# Substitutions in a nanobody against a TfoX N-terminal domain-containing protein

The target is a TfoX N-terminal domain-containing protein from Enterobacterales.

Target sequence: MPVYDELTQYILDQIAPLGRFAVRRMFGCTALFHDGLMVLLIDPAGRLFLKTDADSLSRFTAAGCEPFTYTRRGADGTMKAVALSFYTLPDALLEDQEALIAWVRSAIDAAKRADHGKKRAARPPRPAAG

Starting nanobody, numbered sequentially along the chain: QVQLVESGGGMVQPGGSLRLSCAASGFTFRLYLMSWVRRAPGKGPEWVSTIDLSGGSTSYADSVKGRFTISRDNAKNTLYLQMNSLKPEDTALYYCTADGGEEDLGNGKEKNYWGQGTQVTVSS

Co-folded model of the target and the binder:
Amino acid sequence: MPVYDELTQYILDQIAPLGRFAVRRMFGCTALFHDGLMVLLIDPAGRLFLKTDADSLSRFTAAGCEPFTYTRRGADGTMKAVALSFYTLPDALLEDQEALIAWVRSAIDAAKRADHGKKRAARPPRPAAG
Amino acid sequence: QVQLVESGGGMVQPGGSLRLSCAASGFTFRLYLMSWVRRAPGKGPEWVSTIDLSGGSTSYADSVKGRFTISRDNAKNTLYLQMNSLKPEDTALYYCTADGGEEDLGNGKEKNYWGQGTQVTVSS
């Protein structure tokens, strides 16, 4: 049954401790934004995908998670399949709120790093990082 | 007003390198898939490469894989294409394109923005 609207509300309720999320339609999916950054996608089949980056990716691939693929027709008339840096969420996490929050927190952190990393990485970090 | 302005093209000998840039304005750059498309003389457009919103995922046409590198700097609203080991068959007008992937359209094709192109000529 098409219950992704109910799924979306369930996910929003479960991750509410992380703060407010905005919801938009992007890439054929329901997309959740935190502080203007896209962090979670829900596809029409109800699969969840979380934002990844180089730091977080190995955890997803080790769990057998797969990237989100968006297929579109380009202006040249050819079909393009583009893998986004979003990976499937293990289904078991949907029933474990603490784990779900931790993984979504990781996606928020990955999105923040990607938003800042290319520019801010040129600035030297403070010594004595703990 | 959406603008995509390519630069960095020019004439280079086979085996040479060029770096293309595309400066973007008039839209929220970090929310768009960005691509390079090229058009060789007398031919239709050919997709070259695509990079996702954050730069975490890239893809390439087989003809350029291993030689070209796409990148983006979301703080500068700029897309790049590093082209190494250039061949005469890479001669083309190179276009920067942007696609936001929005679903309220009914027609996603009309969401592509295109620059004017920058000419790359590889000749011996």

Nothing here is measured; all structures and effects on binding are computed.

## CDR2 beside target Ala83 to Ser85

The first mutant modeled is S57M, and it appears to enhance binding. In the binder's CDR2, Ser57 hydrogen-bonds to the backbone of target Ala83 and rests against Leu84 and Ser85. Methionine gives up that bond but lies along the same stretch and reaches target Pro67, so broader nonpolar contact probably repays the loss. Binder Arg30 also gains a hydrogen bond to the backbone of target Gly36. This mutant becomes the working design.

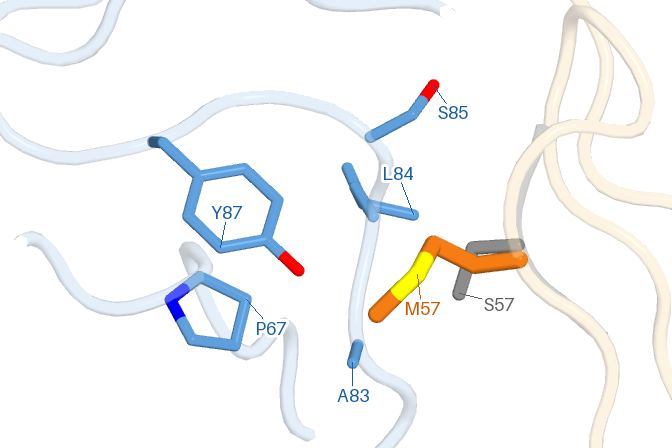
S57M, with the old side chain in gray, the new one in orange, and target Pro67, Ala83, Leu84, Ser85 and Tyr87 in blue. In every panel, a dashed line is a polar contact in that particular model; some don't hold up in repeat predictions, and the text doesn't count them.

## The middle of CDR3

If G106S is applied to the working design, predicted binding stays about flat. Neither glycine nor serine keeps a lasting contact with the target here, so the added hydroxyl seems to have no partner. Gly106 stays.

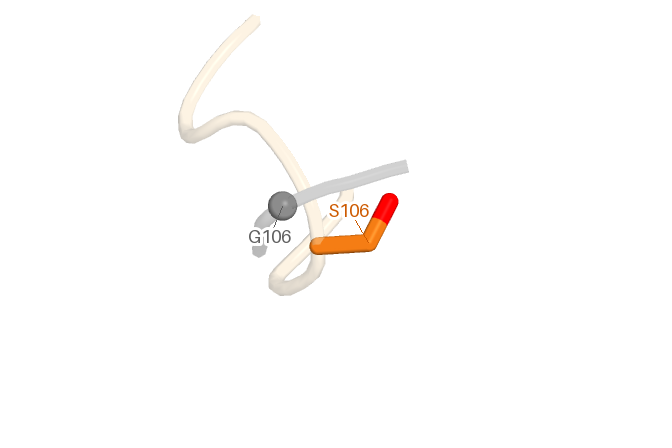
G106S, with no target residue near enough to draw.

## Around target Tyr70 and Arg72

Following L33I, the binder is expected to hold the target about as tightly as the working design does. Leu33 in CDR1 sits against target Tyr70, Arg72 and Val82. Isoleucine, which branches closer to the backbone, exchanges Arg72 for Phe27 and Leu84, while binder Glu110 gains a hydrogen bond to the backbone of target Arg73. Either aliphatic shape apparently suits this largely hydrophobic patch, and Leu33 is retained.

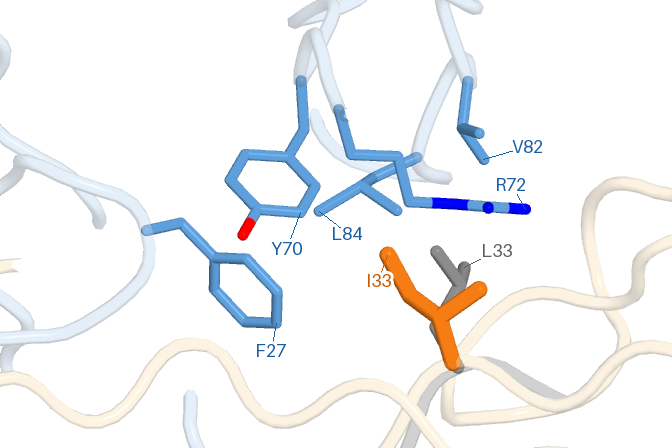
L33I among target Phe27, Tyr70, Arg72, Val82 and Leu84.

On this prediction, D99E with G100A would make binding much stronger. In CDR3, Asp99 only grazes target Tyr70 and Arg72. Glutamate, one methylene longer, hydrogen-bonds to Tyr70 and lies against Arg72 in a salt bridge. Binder Gly100 brushes target Met26 and Phe27, whereas alanine has no lasting contact. Elsewhere, binder Lys111 gains a hydrogen bond to target Tyr70, and binder Ser35 and Thr50 lose theirs to Arg72.

The acid's longer reach is a plausible explanation, but alanine could also stiffen the loop, and neither substitution is tried alone. Both enter the working design.

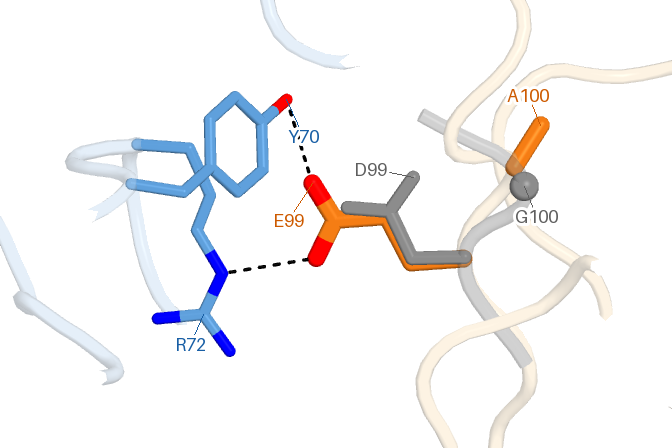
D99E and G100A beside target Tyr70 and Arg72.

## Along target Arg25 to Gly28

Modeled next is L53Q, which appears to impair binding severely. Leu53 in CDR2 leans on target Phe27, and so does glutamine. Binder Leu33 gains contact with target Leu84, while the bond from binder Lys111 to target Tyr70 disappears. An amide may be costly to bury beside an aromatic ring without a polar partner, though the contacts do not fully explain so large a drop. Leu53 stays.

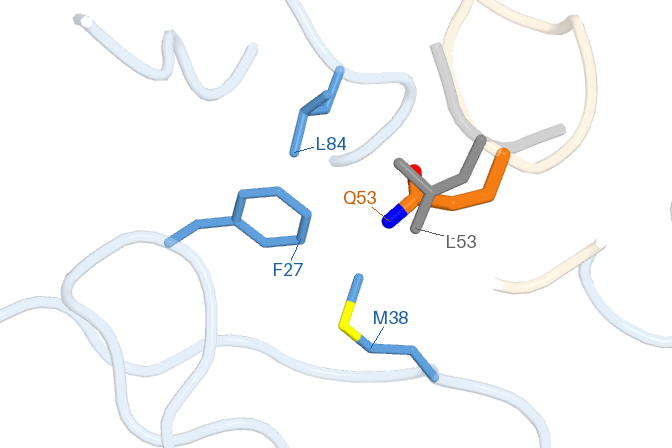
L53Q near target Phe27, Met38 and Leu84.

If E103Y is introduced, computed binding falls sharply. Glu103 in CDR3 lies against target Arg25 and Gly28, forming a salt bridge and a main-chain hydrogen bond with Arg25 and also bonding to the Gly28 backbone. Tyrosine keeps none of this. The binder shifts on the target, and its Glu99 and Lys111 lose their hydrogen bonds to target Tyr70. A neutral ring apparently cannot replace the carboxylate, and the mutant is dropped.

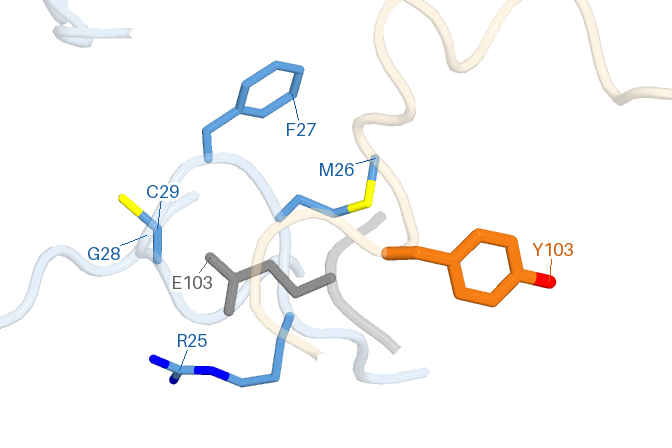
E103Y beside the target segment from Arg25 to Cys29.

Following E103M, the binder is predicted to bind far less tightly. Methionine is flexible and closer to glutamate in size, yet it too loses hold of target Arg25 and Gly28. Binder Thr50 regains its hydrogen bond to target Arg72, while binder Lys111 loses its bond to Tyr70. Together with the tyrosine result, this suggests that charge and hydrogen bonding matter more here than size. Glu103 is kept.

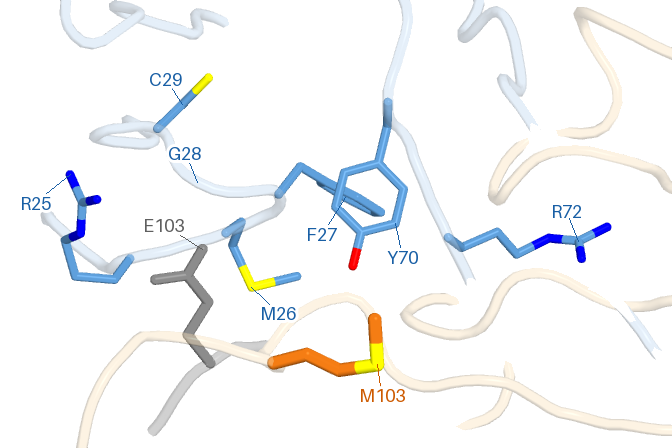
E103M with target Arg25 to Cys29, Tyr70 and Arg72.

By this calculation, G101Y would make binding much weaker. Gly101 in CDR3 pairs its backbone with that of target Phe27. Tyrosine touches target Phe27, Tyr70 and Arg72, but the backbone hydrogen bond is gone, as are the bonds from binder Glu103 to target Gly28 and binder Lys111 to target Tyr70. Having no side chain probably lets glycine bring the loop close enough to pair, and it stays.

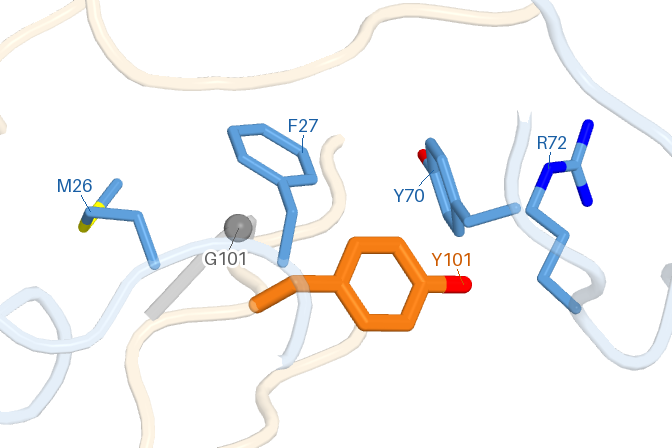
G101Y among target Met26, Phe27, Tyr70 and Arg72.

The next mutant combines E102R and D104S, and in the model it greatly impairs binding. In the working design's CDR3, Glu102 rests on target Met26 and Asp104 skims Arg25. The mutant cannot be placed reliably on the target, so its contacts are unknown. Removing acids and adding a positive charge near target Arg24 and Arg25 may cause repulsion, but the substitutions cannot be judged separately. Neither is kept.

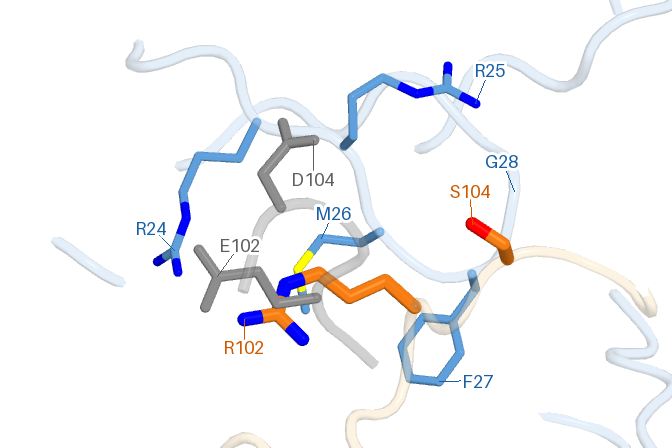
E102R and D104S laid onto the earlier design's pose, beside target Arg24 to Gly28.

## Between target Phe27 and Lys51

If L53D is applied, predicted binding stays roughly level. Aspartate gives up leucine's contact with target Phe27 and forms a salt bridge with target Lys51. Binder Arg30 gains contact with target Leu37, but framework residues Val37 and Pro45 leave target Ala75, and binder Glu99 loses its bond to Tyr70. The charge pair may offset these losses, a compensation unavailable to neutral glutamine. The working design keeps Leu53.

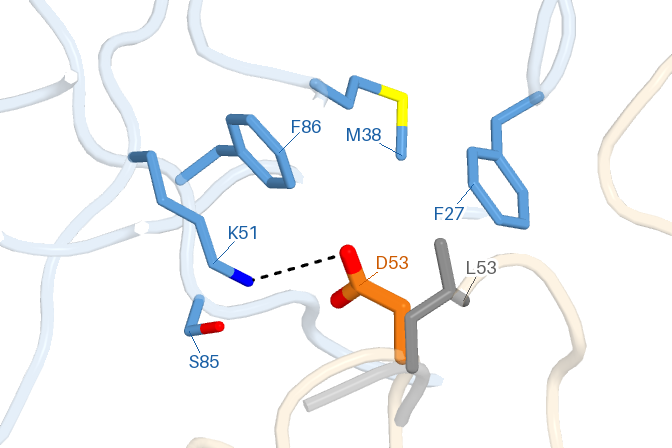
L53D with target Phe27, Met38, Lys51, Ser85 and Phe86.

## CDR1 and CDR3 across the site

Following S35Q and E99Q together, the binder is expected to grip much less tightly. In CDR1, Gln35 turns serine's faint contact with target Arg72 into a hydrogen bond. Binder Gln99 still lies against Arg72 but has no salt bridge, and both it and Lys111 lack the bond to target Tyr70. Losing the charge is a likely cause, although the larger residue at 35 could contribute. The pair is set aside.

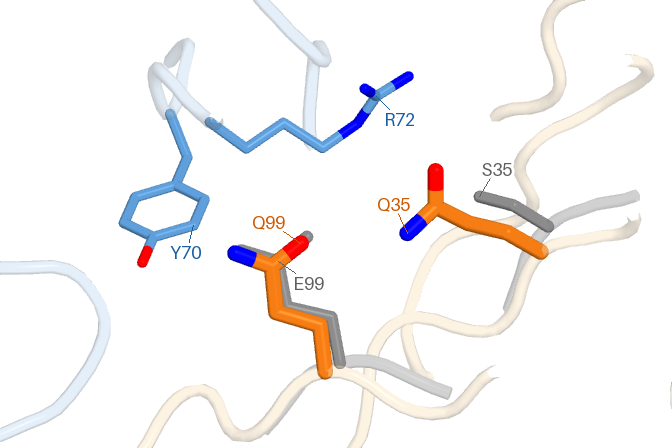
S35Q and E99Q beside target Tyr70 and Arg72.

On this prediction, G101W would weaken binding greatly. Tryptophan settles against target Phe27 and Gly28 but, like tyrosine, forfeits the backbone hydrogen bond to Phe27. Binder Glu103 and Lys111 again lose their respective bonds to target Gly28 and Tyr70. Added aromatic surface seems a poor exchange for the loop's close fit, so Gly101 remains.

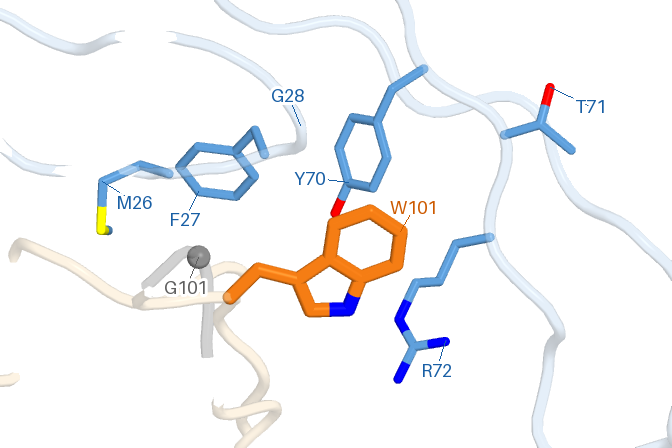
G101W with target Met26 to Gly28 and Tyr70 to Arg72.

Modeled together, L31E and G101R appear to impair binding badly. Leu31 in CDR1 normally contacts target Phe33, and binder Gly101 bonds to the backbone of target Phe27. No dependable complex emerges for the mutant. Putting a charge into a hydrophobic contact could be responsible, as could another bulky residue at 101. Neither substitution is carried forward.

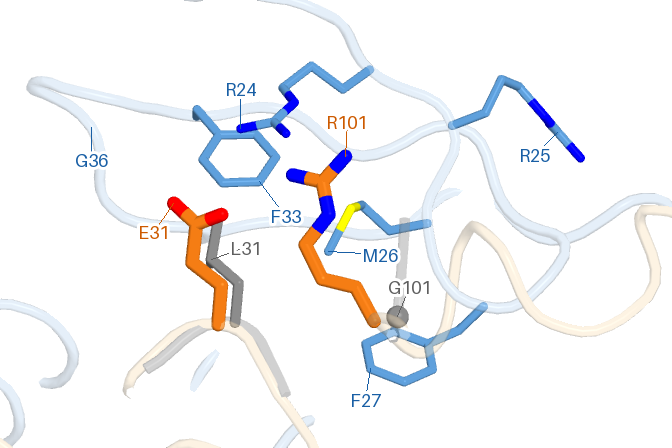
L31E and G101R laid onto the earlier design's pose, with target Arg24 to Phe27, Phe33 and Gly36.

## CDR2 and its neighbors near target Val82 to Ser85

If T50K is made, computed binding drops steeply. Thr50 in CDR2 has only glancing contact with target Arg72 and Val82, yet the lysine mutant finds no convincing orientation on the target. A long, positive side chain may crowd this space or repel Arg72. Thr50 stays.

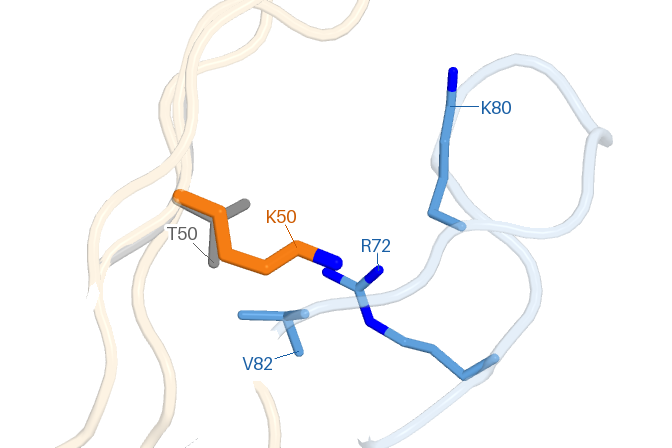
T50K laid onto the earlier design's pose, near target Arg72, Lys80 and Val82.

Following D52K, the binder is predicted to hold the target far more weakly. Asp52 in CDR2 sits against target Leu84 and hydrogen-bonds to both the backbone and side chain of Ser85. The mutant's placement is too uncertain to assign contacts. Lysine is longer and its charged amine cannot accept hydrogen bonds, so it probably cannot reproduce this arrangement. Asp52 is retained.

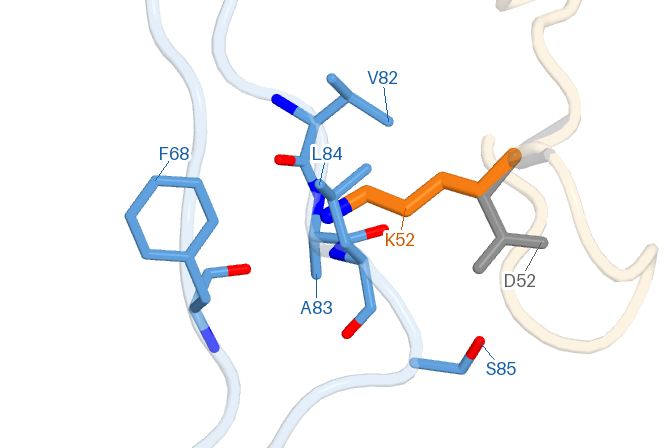
D52K laid onto the earlier design's pose, with target Phe68 and Val82 to Ser85.

By this calculation, L53F with M57G would make binding much weaker. Binder Phe53 keeps contact with target Phe27 and adds Met38, but Gly57 loses target Pro67 and only brushes Ala83 to Ser85. The binder moves: its Leu33 leaves target Tyr70, and its framework trades target Ala75 for Thr78, Lys80 and Ala81. Loss of methionine's packing would fit the S57M result, though phenylalanine may also drive the shift. Both are discarded.

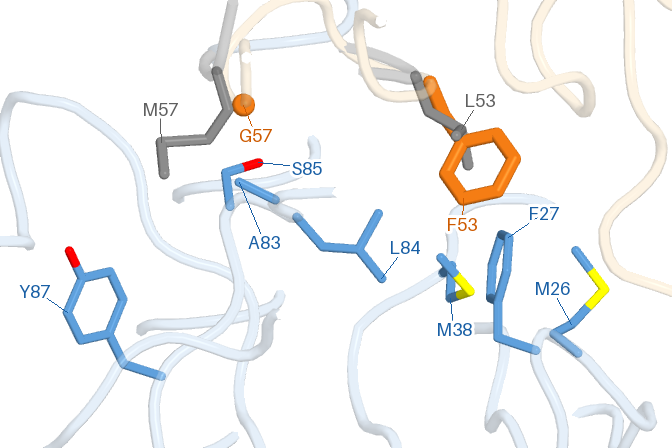
L53F and M57G with target Phe27, Met38 and Ala83 to Ser85.

Modeled here are L31K and S54A, which appear to impair binding heavily. In the working design, Leu31 contacts target Phe33, and Ser54 hydrogen-bonds to target Lys51 and Ser85. The mutant has no trustworthy bound structure. Lysine brings charge to a nonpolar contact and alanine removes the bonding hydroxyl, so either could account for the loss. Neither is adopted.

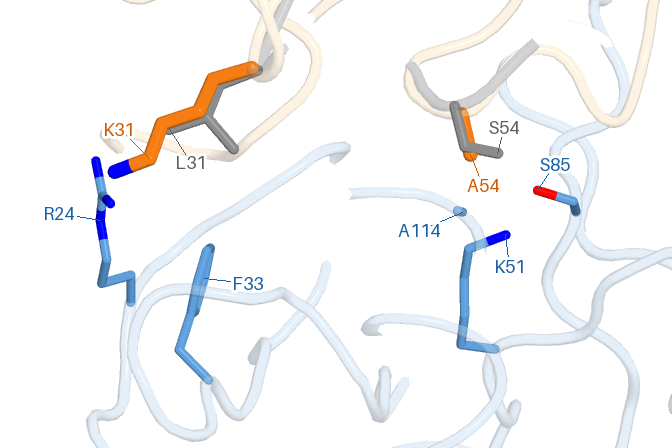
L31K and S54A laid onto the earlier design's pose, with target Arg24, Phe33, Lys51, Ser85 and Ala114.

## The whole interface

The best design overall carries S57M, D99E and G100A. It is predicted to bind far better than the starting nanobody, with moderate confidence in the modeled interface.

Final sequence: QVQLVESGGGMVQPGGSLRLSCAASGFTFRLYLMSWVRRAPGKGPEWVSTIDLSGGMTSYADSVKGRFTISRDNAKNTLYLQMNSLKPEDTALYYCTAEAGEEDLGNGKEKNYWGQGTQVTVSS

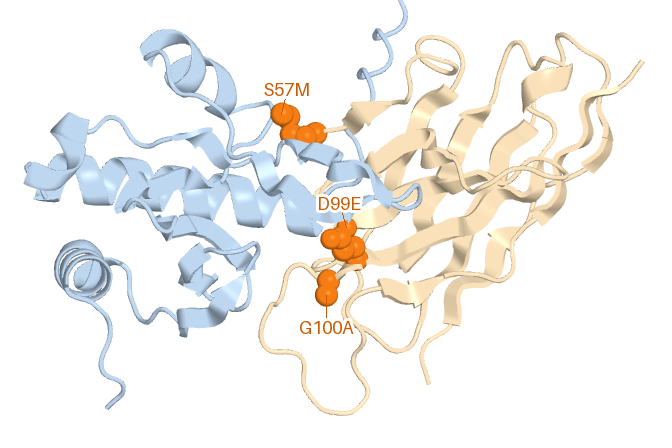
The final complex, with the target in pale blue, the binder in pale orange and the side chains that differ from the start as orange spheres.

In CDR3, the predictions favor acids that reach the target's arginines: Glu99 for Arg72 and Tyr70, accompanied by Ala100, and Glu103 for Arg25 and the Gly28 backbone. Between them they favor Gly101, which pairs with the backbone of target Phe27.

In CDR2, they favor a long nonpolar side chain at 57, against target Pro67 and Ala83 to Ser85, and the hydrogen-bonding Asp52 beside Ser85. Position 53 accepts either leucine against target Phe27 or aspartate paired with Lys51. In CDR1, position 33 accepts leucine or isoleucine. The binder's Leu31, Ser54, Glu102 and Asp104 look worth keeping, although that evidence comes only from double mutants.

The predictions argue against bulky residues at binder position 101, neutral replacements for Glu103 and probably Glu99, glutamine at 53, and lysine at 50 or 52. Every mutant that adds lysine or arginine fares far worse, which suggests avoiding new positive charge opposite this already basic surface.